User: The target is the FAD assembly factor SdhE from Gammaproteobacteria, a small protein that helps attach FAD to succinate dehydrogenase. The binder is an antibody Fv, one VH and one VL domain, and residues are numbered sequentially along each chain.
Target sequence: MKNLQEKRQRLRWQCRRGMLELDLILQAFFDKNYLTLVPNDQDLFEQLLTYSDQELYSYLIKRQPMTDRAMQALMERISCGG
Starting binder: VH: EVKLVESGGGLVQPGGSLTLSCATSGFTFSDSSMYWVRQTPEKRLEWVAYIFLLLGDIYYSDAVKGRFTISRDNAKNTLFLQMSRLKSEDTAVYYCARLEEYSLGYWGQGTSVTVSS VL: DVVMTQTPLSLPVSLGDQASISCRSSQSFVFSNGNTNLHWYLQKPGQSPKLLIYKVSNRASGVPDRFSGSGSGTDFTLKISRVEAEDLGVYFCSQRFPGVAITFGGGTKLEIK

Co-folded model of the target and the binder:
């Protein structure tokens, strides 16, 4: 049995970027929503955490648009808190 | 040019109230997170309150929780700190500061609050 | 709670000297990108604090290269290679751990002998 607790701890740590605005919205979204996301959206969230801090700031805080519609929709949910 | 100007400080008795203002210009205020930070007579710096961008979440240090209220008026580019039930320990110069990515990149000149009888 | 300890409290120098200021934290934390939110501010006489160094070693805009920051874990240092009159004032370190709280050091006053 995979340790789901260890995966959640790793992902929560990956939400802590050091830019406070990012940290607050990523951690809040993760804690509230991650376990209830459908598998495809969980995969997108994990992919999102591989973006640079500057990319995440641009998309989540400054709300710059992006061409990937599924990722854009997820970014918008995170920016709006849910 | 980014400008932050605090006002509203003064002399007040213990138990009294004051409202501080921070007028801002030179940046898009609604897109910025803001702090109030105070400097005590002993010159120590202490964070007081934080407000997220837009109409976002509010956080307080334990020293002021339940007594102070941070707020923002994005239409007037103004940050506020409503202080009530003031104590002598609240005596300080109060700064508003703009959070920039990792650190407090811009600070106002400060406004002085003295709580004494 | 986190405690930031600066030494020395006062640092008298002659113009042109090298200066070194220490900041020690009671705890350490490294964010997922490898960064530490350890910053240095300078408060010149009669002024508010101004950002000098962010994330341990990065100079803020307009800060001369005679200022350098270093360190890791719980021990951090600010160095000034050749002190000029404009460098005089009180230096504060700060650290932000996960969450909104900022902890400042007690300050180091750089002053002329």
């Amino acid at each position: 049995m995979k340790n789901l607790q260890e995966k959640r701890q790793r992902l929560r740590w990956q939400c802590r970027r050091g830019m406070l605005e990012l940290d607050l919205i990523l951690q809040a979204f993760f804690d509230k929503n991650y376990l209830t996301l459908v598998p495809n959206d969980q995969d997108l969230f994990e992919q999102l955490l591989t973006y640079s801090d500057q990319e995440l700031y641009s998309y989540l805080i400054k709300r710059q648009p992006m061409t990937d519609r599924a990722m854009q929709a997820l970014m918008e949910r995170i920016s709006c808190g849910g | 040019e980014v400008k932050l100007v605090e006002s509203g400080g003064g002399l007040v008795q213990p138990g009294g109230s004051l409202t501080l203002s921070c007028a801002t210009s030179g940046f898009t205020f609604s897109d910025s997170s803001m702090y109030w930070v105070r400097q005590t007579p002993e010159k120590r710096l202490e964070w007081v309150a934080y407000i997220f961008l837009l109409l976002g979440d509010i956080y307080y240090s334990d020293a002021v929780k339940g007594r102070f209220t941070i707020s923002r008026d994005n239409a007037k580019n103004t940050l506020f700190l409503q202080m009530s039930r003031l104590k002598s320990e609240d005596t300080a110069v109060y700064y508003c500061a703009r959070l920039e990515e990792y650190s407090l990149g811009y600070w106002g000149q400060g406004t002085s609050v003295t709580v004494s009888s | 709670d986190v405690v930031m300890t600066q030494t020395p409290l006062s640092l008298p120098v002659s113009l042109g000297d090298q200066a070194s200021i220490s900041c020690r934290s009671s705890q350490s934390f490294v964010f997922s990108n490898g960064n530490t939110n350890l910053h240095w501010y300078l408060q010149k006489p009669g002024q508010s604090p101004k950002l000098l160094i962010y994330k341990v070693s990065n100079r803020a805009s307009g800060v001369p290269d005679r200022f350098s920051g270093s360190g890791s874990g719980t021990d951090f240092t600010l160095k000034i290679s050749r002190v000029e009159a404009e460098d005089l004032g009180v230096y504060f370190c700060s650290q932000r751990f996960p969450g909104v709280a900022i902890t400042f050091g007690g300050g180091t006053k750089l002053e002329i002998k």
How does this starting design sit on the target?

Model: In the model, both domains share one patch of the target. VH places Y35, Y50, F52, Y59 and L99 around target L20, E21, L24 and I25, while VH E101 and Y102 reach target G18 and M19. VL covers the neighbouring stretch: F31, S32, N33 and N37 line up along target W13 to G18, R96 pairs with target D23, and V100 rests on target L20 and L24. Every structure and every binding outcome discussed here is calculated, and none has been measured in a laboratory.

User: Trial 1 is VH L99D. L99, in CDR-H3, packs against target L20. Does L99D strengthen the predicted binding of the binder to the target?

Model: No, predicted binding gets much weaker, and the starting design stays the baseline. The model no longer finds a reliable placement for the complex, so there are no new contacts to read. A likely reason is that aspartate puts a negative charge where a greasy side chain had met a leucine.

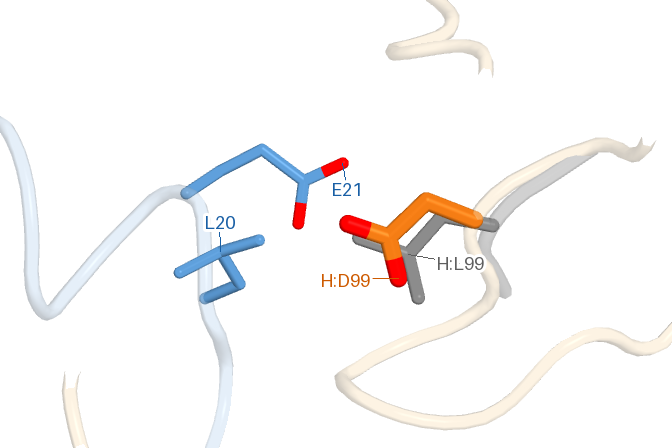
VH L99D laid onto the baseline's pose, with the old side chain in gray, the new one in orange and target L20 and E21 in blue. Here and below, any dashes link polar atoms that lie close in one sampled model; the text follows the consensus of the predictions, so the two can differ.

User: Trial 2 is VH Y50N. Y50, in CDR-H2, lies against target L20 and L24. Is predicted binding lost with Y50N?

Model: Yes, it declines by a large margin, and the baseline is unchanged. Again the complex has no dependable modelled position. Asparagine is smaller and more polar than tyrosine and has no ring, which probably suits two leucines poorly.

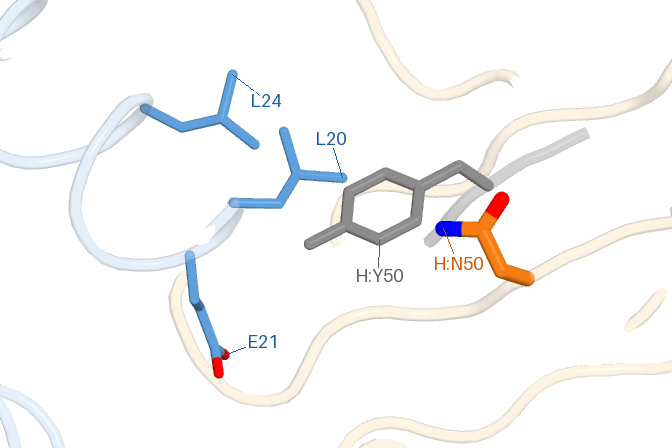
VH Y50N beside target L20, E21 and L24.

User: Trial 3 is VH S33H. S33, in CDR-H1, hydrogen-bonds to target E21 and packs on it. True or false: S33H would cost the binder some of its predicted binding to the target?

Model: True, and the predicted loss is large, so the baseline stays. The model gives no trustworthy arrangement for H33. Histidine is much bulkier than serine, so crowding is a plausible cause, though the contacts can't confirm it.

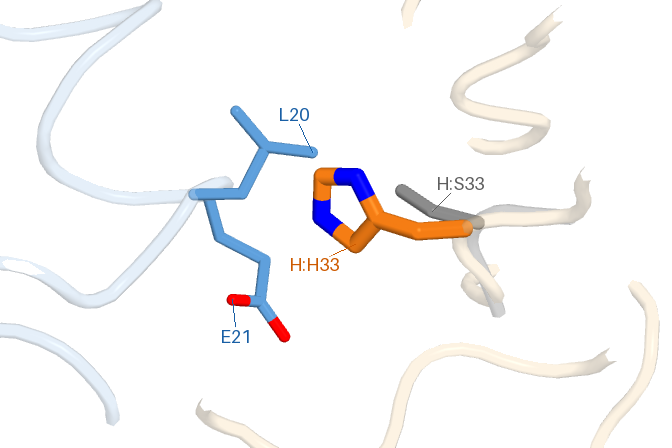
VH S33H beside target L20 and E21.

User: Trial 4 returns to VH Y50, still against target L20 and L24, with Y50I. Does this variant bind the target more tightly than the baseline, as predicted?

Model: No; predicted binding is weaker, plainly so, and the baseline stands. I50 keeps only a marginal touch on target L20. Elsewhere, VL R96 loses its salt bridge with target D23, and VL V100 loses target L24. Isoleucine is greasy but smaller than tyrosine and not aromatic, so polarity alone can't explain the losses at this position; size or the ring seems to matter too.

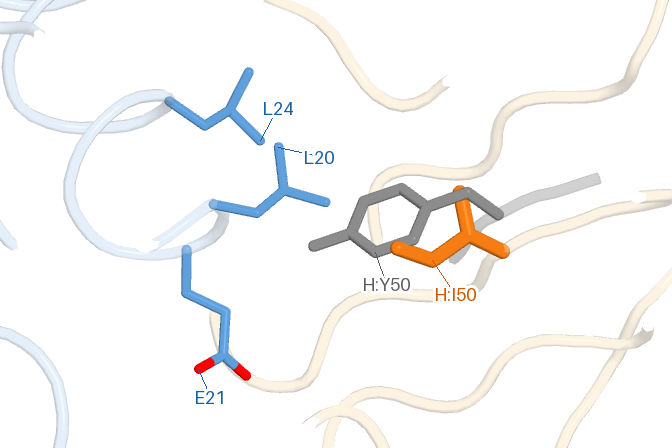
VH Y50I beside target L20, E21 and L24.

User: Trial 5 is VH Y35M. Y35, in CDR-H1, packs on target L20. Does Y35M strengthen predicted binding?

Model: No, it gets much weaker in the prediction, and the baseline is kept. M35 holds no lasting contact with the target, and VH Y50 loses target L24. VH D31 and L53 gain backbone hydrogen bonds, to target K62 and E21, but these don't rescue the result. Methionine is also greasy, so the missing aromatic ring is the likelier problem.

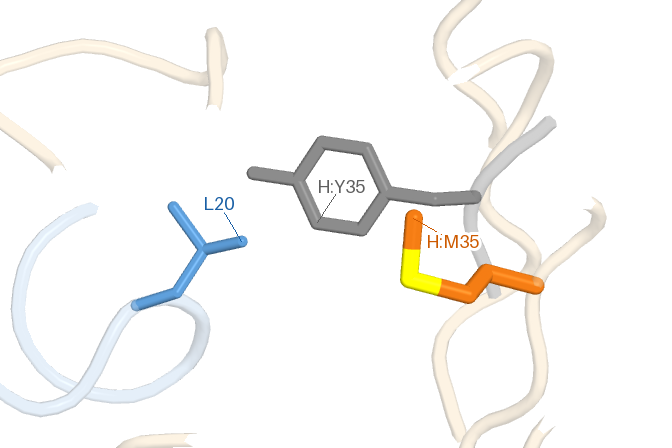
VH Y35M beside target L20.

User: Trial 6 is VH E101Q. E101, in CDR-H3, packs on target M19. Is predicted binding lost with E101Q?

Model: No, it's gained, and the E101Q design becomes the baseline. Q101 keeps target M19, adds packing on target Y57 and hydrogen-bonds to target Q54. Glutamine is about the size of glutamate but uncharged, which probably fits this mixed greasy and polar spot better. VH L55 also picks up target I25, while VH L53 loses target E21 and VL V100 loses target L24.

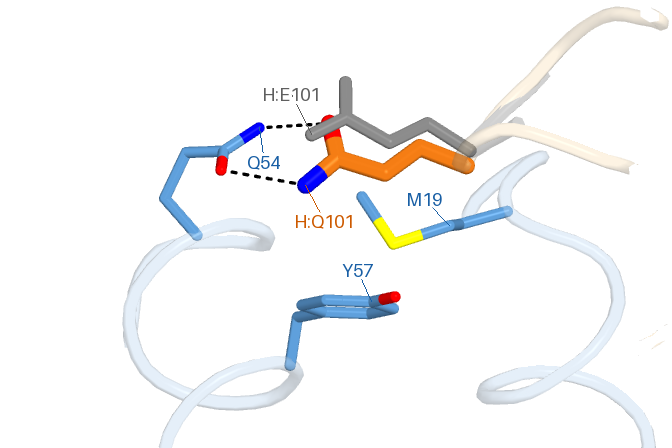
VH E101Q beside target M19, Q54 and Y57.

User: Trial 7 is VH Q101N, altering the residue that now touches target M19 and Y57 and hydrogen-bonds to target Q54. True or false: Q101N would cost the binder some of its predicted binding?

Model: True, much of it is lost in the prediction, and Q101 stays in the baseline. N101 keeps target M19 but gives up both Y57 and the hydrogen bond to Q54. Asparagine carries the same amide on a shorter side chain, so reduced reach is the likely reason.

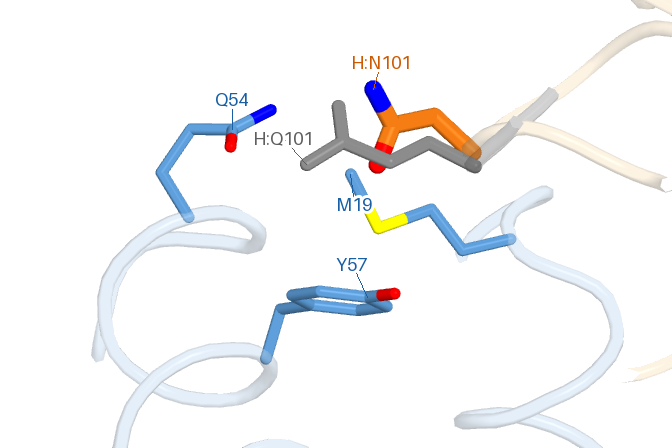
VH Q101N beside target M19, Q54 and Y57.

User: Trial 8 is VH F52Y. F52, in CDR-H2, packs on target E21, L24 and I25. With respect to the target, is the F52Y variant predicted to bind more tightly than the baseline?

Model: No; binding is predicted to be weaker, and the baseline holds. Y52 keeps target E21 but loses L24 and I25, and VH L55 also drops I25. The ring remains, so the added polar hydroxyl is the probable drawback beside these greasy residues.

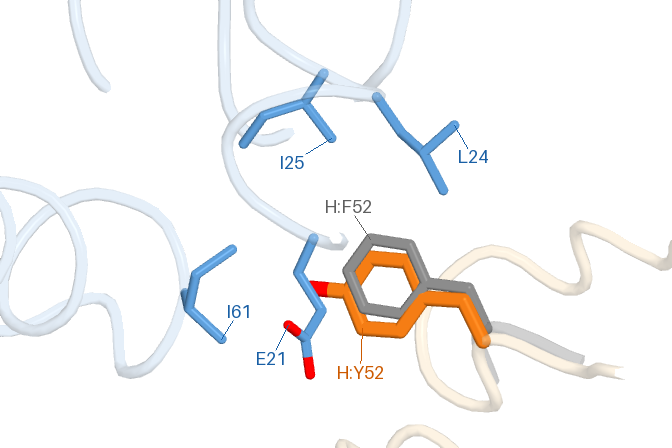
VH F52Y beside target E21, L24, I25 and I61.

User: Trial 9 is VH Y102H. Y102, in CDR-H3, packs on target G18 and M19 and, in the current baseline, hydrogen-bonds to target D53. Does Y102H strengthen predicted binding?

Model: No, the prediction is weaker binding, and the baseline stays. H102 retains only target M19. VL N33 also loses its hydrogen bond to the backbone of target R17, while VH L54 gains target I25 and VL V100 regains target L24. Histidine's smaller ring may simply cover less here.

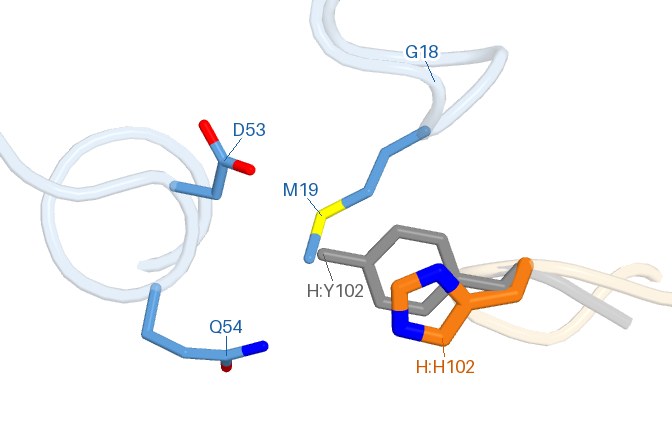
VH Y102H beside target G18, M19, D53 and Q54.

User: Trial 10 moves to VL R96Y. R96, in CDR-L3, packs on target L20 and hydrogen-bonds to the backbone of target G18. Is predicted binding lost with R96Y?

Model: Yes, it declines sharply, and R96 is kept in the baseline. The model can't place the complex with confidence. Tyrosine lacks arginine's positive charge, a likely handicap near the acidic target D23, although the current baseline doesn't show the salt bridge seen at the start.

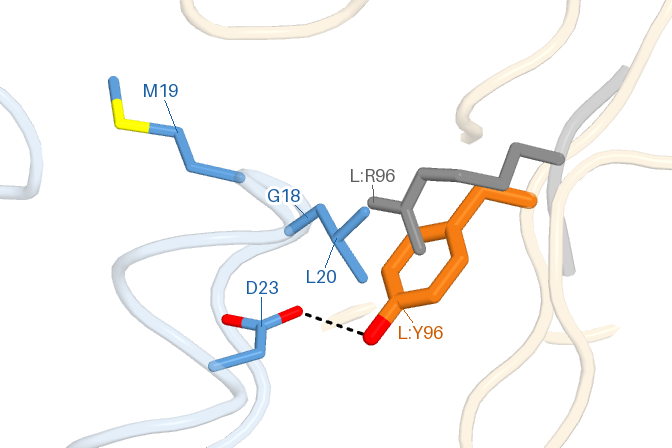
VL R96Y beside target G18, M19, L20 and D23.

User: Trial 11 is VH Y35P. In the current baseline, Y35 only grazes target L20. True or false: Y35P would cost the binder some of its predicted binding?

Model: True, there is a plain predicted loss, and the baseline doesn't change. P35 makes no lasting contact, and VH L99 loses target E21, though VL V100 gains L24. Like methionine, proline has no aromatic ring. The contacts don't explain why so faint a touch should matter.

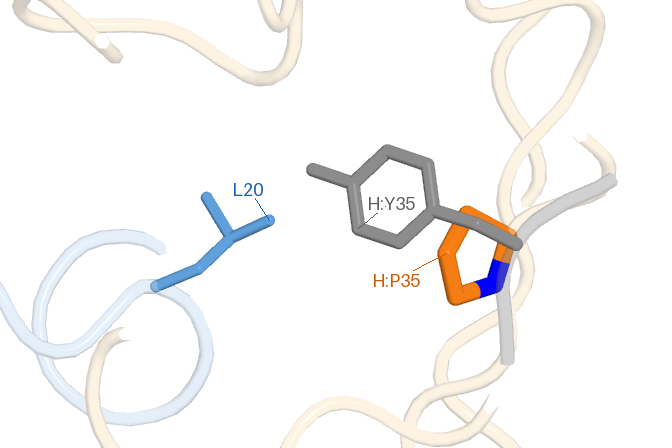
VH Y35P beside target L20.

User: Trial 12 tries VH Y50N again, now with Q101 in the baseline. Y50 still packs on target L20 and L24. Is this variant predicted to bind more tightly than the baseline?

Model: No; predicted binding is again far weaker, and the baseline stands. As before, no dependable position emerges for the complex. The new background doesn't make a small, polar side chain any more acceptable, presumably because the same two leucines still face it.

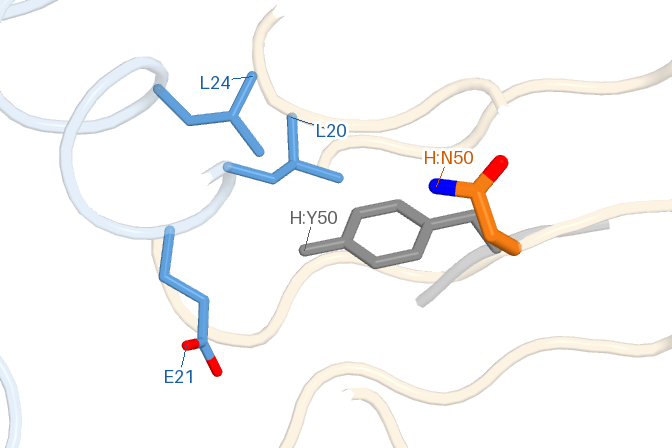
VH Y50N laid onto the baseline's pose, beside target L20, E21 and L24.

User: Trial 13 is VL V100Q. V100, in CDR-L3, packs on target L20. Does V100Q strengthen predicted binding?

Model: No, it becomes much weaker in the prediction, and V100 stays in the baseline. The modelled complex is too uncertain to show what Q100 touches. Glutamine is polar and valine is not, so a poor match with leucine is the likely reason.

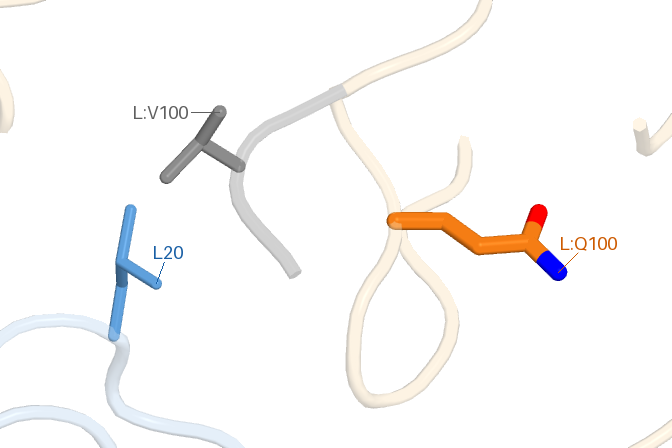
VL V100Q laid onto the baseline's pose, beside target L20.

User: Trial 14 is VH L53F. L53, in CDR-H2, has no lasting target contact in the current baseline. Is predicted binding lost with L53F?

Model: No, it's gained, and L53F joins Q101 in the new baseline. F53 packs on target E21 and I61. Nearby, VH L54 gains target I25 and S79, and VL F29 gains R16. Phenylalanine's larger greasy surface probably helps it reach I61.

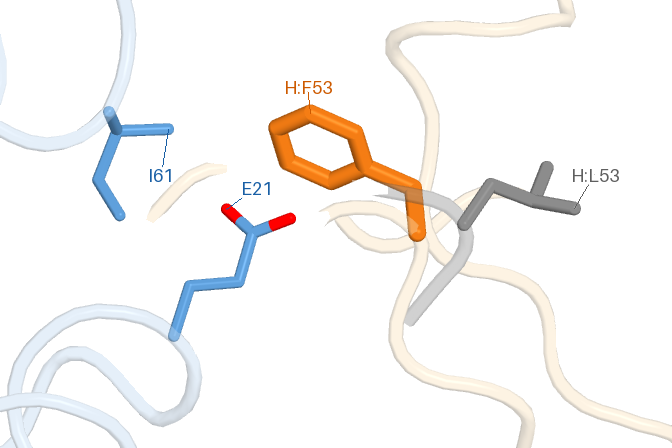
VH L53F beside target E21 and I61.

User: Trial 15 is VH D57W. D57, in CDR-H2, also has no lasting contact with the target. True or false: D57W would cost the binder some of its predicted binding?

Model: False; it gains predicted binding, and the D57W design is the new baseline. W57 packs on target L24, I25 and A28, likely because a large aromatic side chain suits this greasy surface better than a small charged one. The neighbours shift too: VH L54 trades target I25 and S79 for I61 and R63, and VH L55 trades I25 for C80.

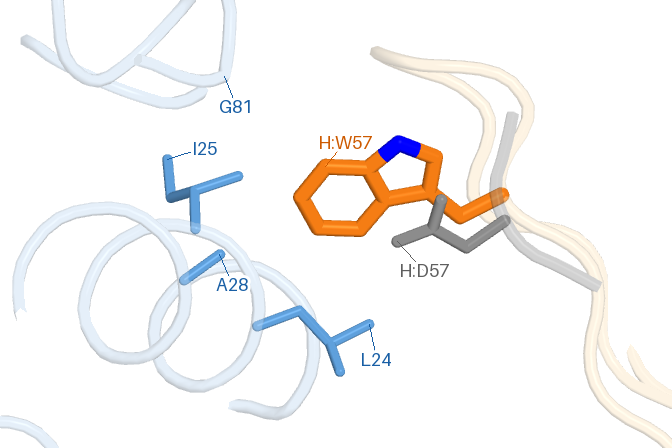
VH D57W beside target L24, I25, A28 and G81.

User: Trial 16 is VH F52H. F52 again packs on target E21, L24 and I25. With respect to the target, is the F52H variant predicted to bind more tightly than the baseline?

Model: No; predicted binding is far weaker, and the baseline is retained. H52 keeps target L24 and hydrogen-bonds to the backbone of E21, but loses I25. VH L54 releases target I61 and R63, and VL S32 loses a hydrogen bond to the backbone of Q14. Histidine is more polar than phenylalanine, which probably counts against it here, as the hydroxyl may in F52Y.

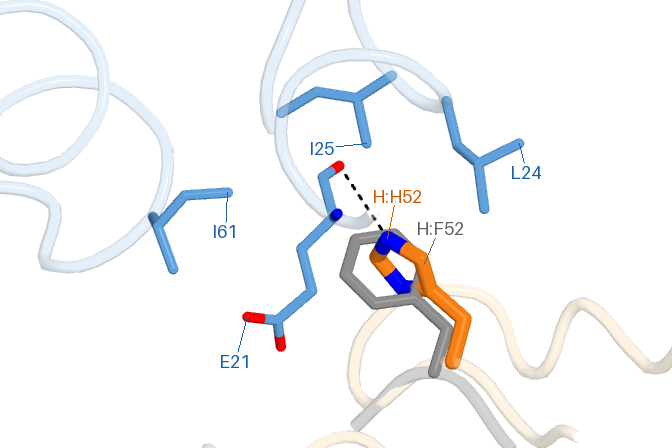
VH F52H beside target E21, L24, I25 and I61.

User: Which design is the overall best, and how does it compare with the start?

Model: It is the baseline from trial 15, carrying VH E101Q, L53F and D57W, and its predicted binding is far better than the starting design's. The model is confident in its interface, where VL R96 again forms the salt bridge with target D23.
Best design: VH: EVKLVESGGGLVQPGGSLTLSCATSGFTFSDSSMYWVRQTPEKRLEWVAYIFFLLGWIYYSDAVKGRFTISRDNAKNTLFLQMSRLKSEDTAVYYCARLEQYSLGYWGQGTSVTVSS VL: DVVMTQTPLSLPVSLGDQASISCRSSQSFVFSNGNTNLHWYLQKPGQSPKLLIYKVSNRASGVPDRFSGSGSGTDFTLKISRVEAEDLGVYFCSQRFPGVAITFGGGTKLEIK

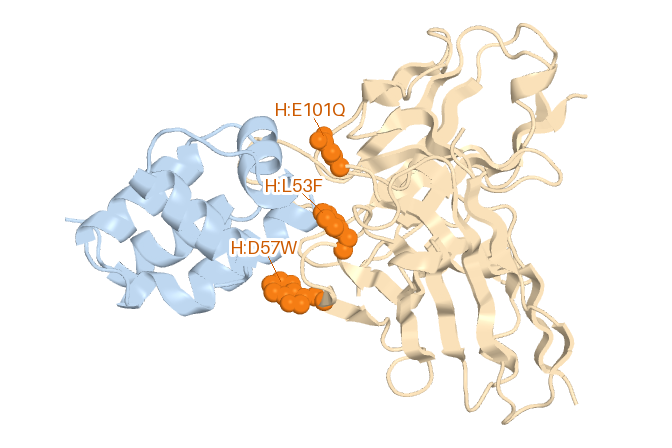
The whole final complex, with the target in pale blue, the binder in pale orange and the side chains that differ from the start as orange spheres.

User: What does this target want from a binder?

Model: The predictions favor a greasy, largely aromatic VH surface over target L20, L24 and I25, with polar contacts around it. At VH Y50, asparagine and isoleucine both lose, so a large aromatic side chain looks best. VH F52 seems to want a plain phenyl ring, since tyrosine and histidine both do worse. VH Y35 tolerates neither methionine nor proline, though its own contact is slight and the reason uncertain.

VH 53 and 57 reward added aromatic bulk: phenylalanine reaches target I61, and tryptophan covers L24, I25 and A28. Each rests on one substitution, and neighbouring contacts moved as well. VH L99 and VL V100 are best left greasy, as the one polar or charged replacement tried at each is strongly disfavored.

Around the edge, chemistry is more specific. VH 101 favors glutamine, neutral and long enough for target Q54 and Y57; glutamate is worse and the shorter asparagine much worse. VH Y102 is preferred over histidine, and VL R96 over tyrosine, perhaps for its charge near target D23. VH S33 probably needs to stay small beside target E21, though only histidine was tried there. The things to avoid, then, are acids or small polar groups facing the leucines, shortened side chains at VH 101, and bulk at VH 33. All of this is what the predictions favor; whether any of these designs really binds is unknown.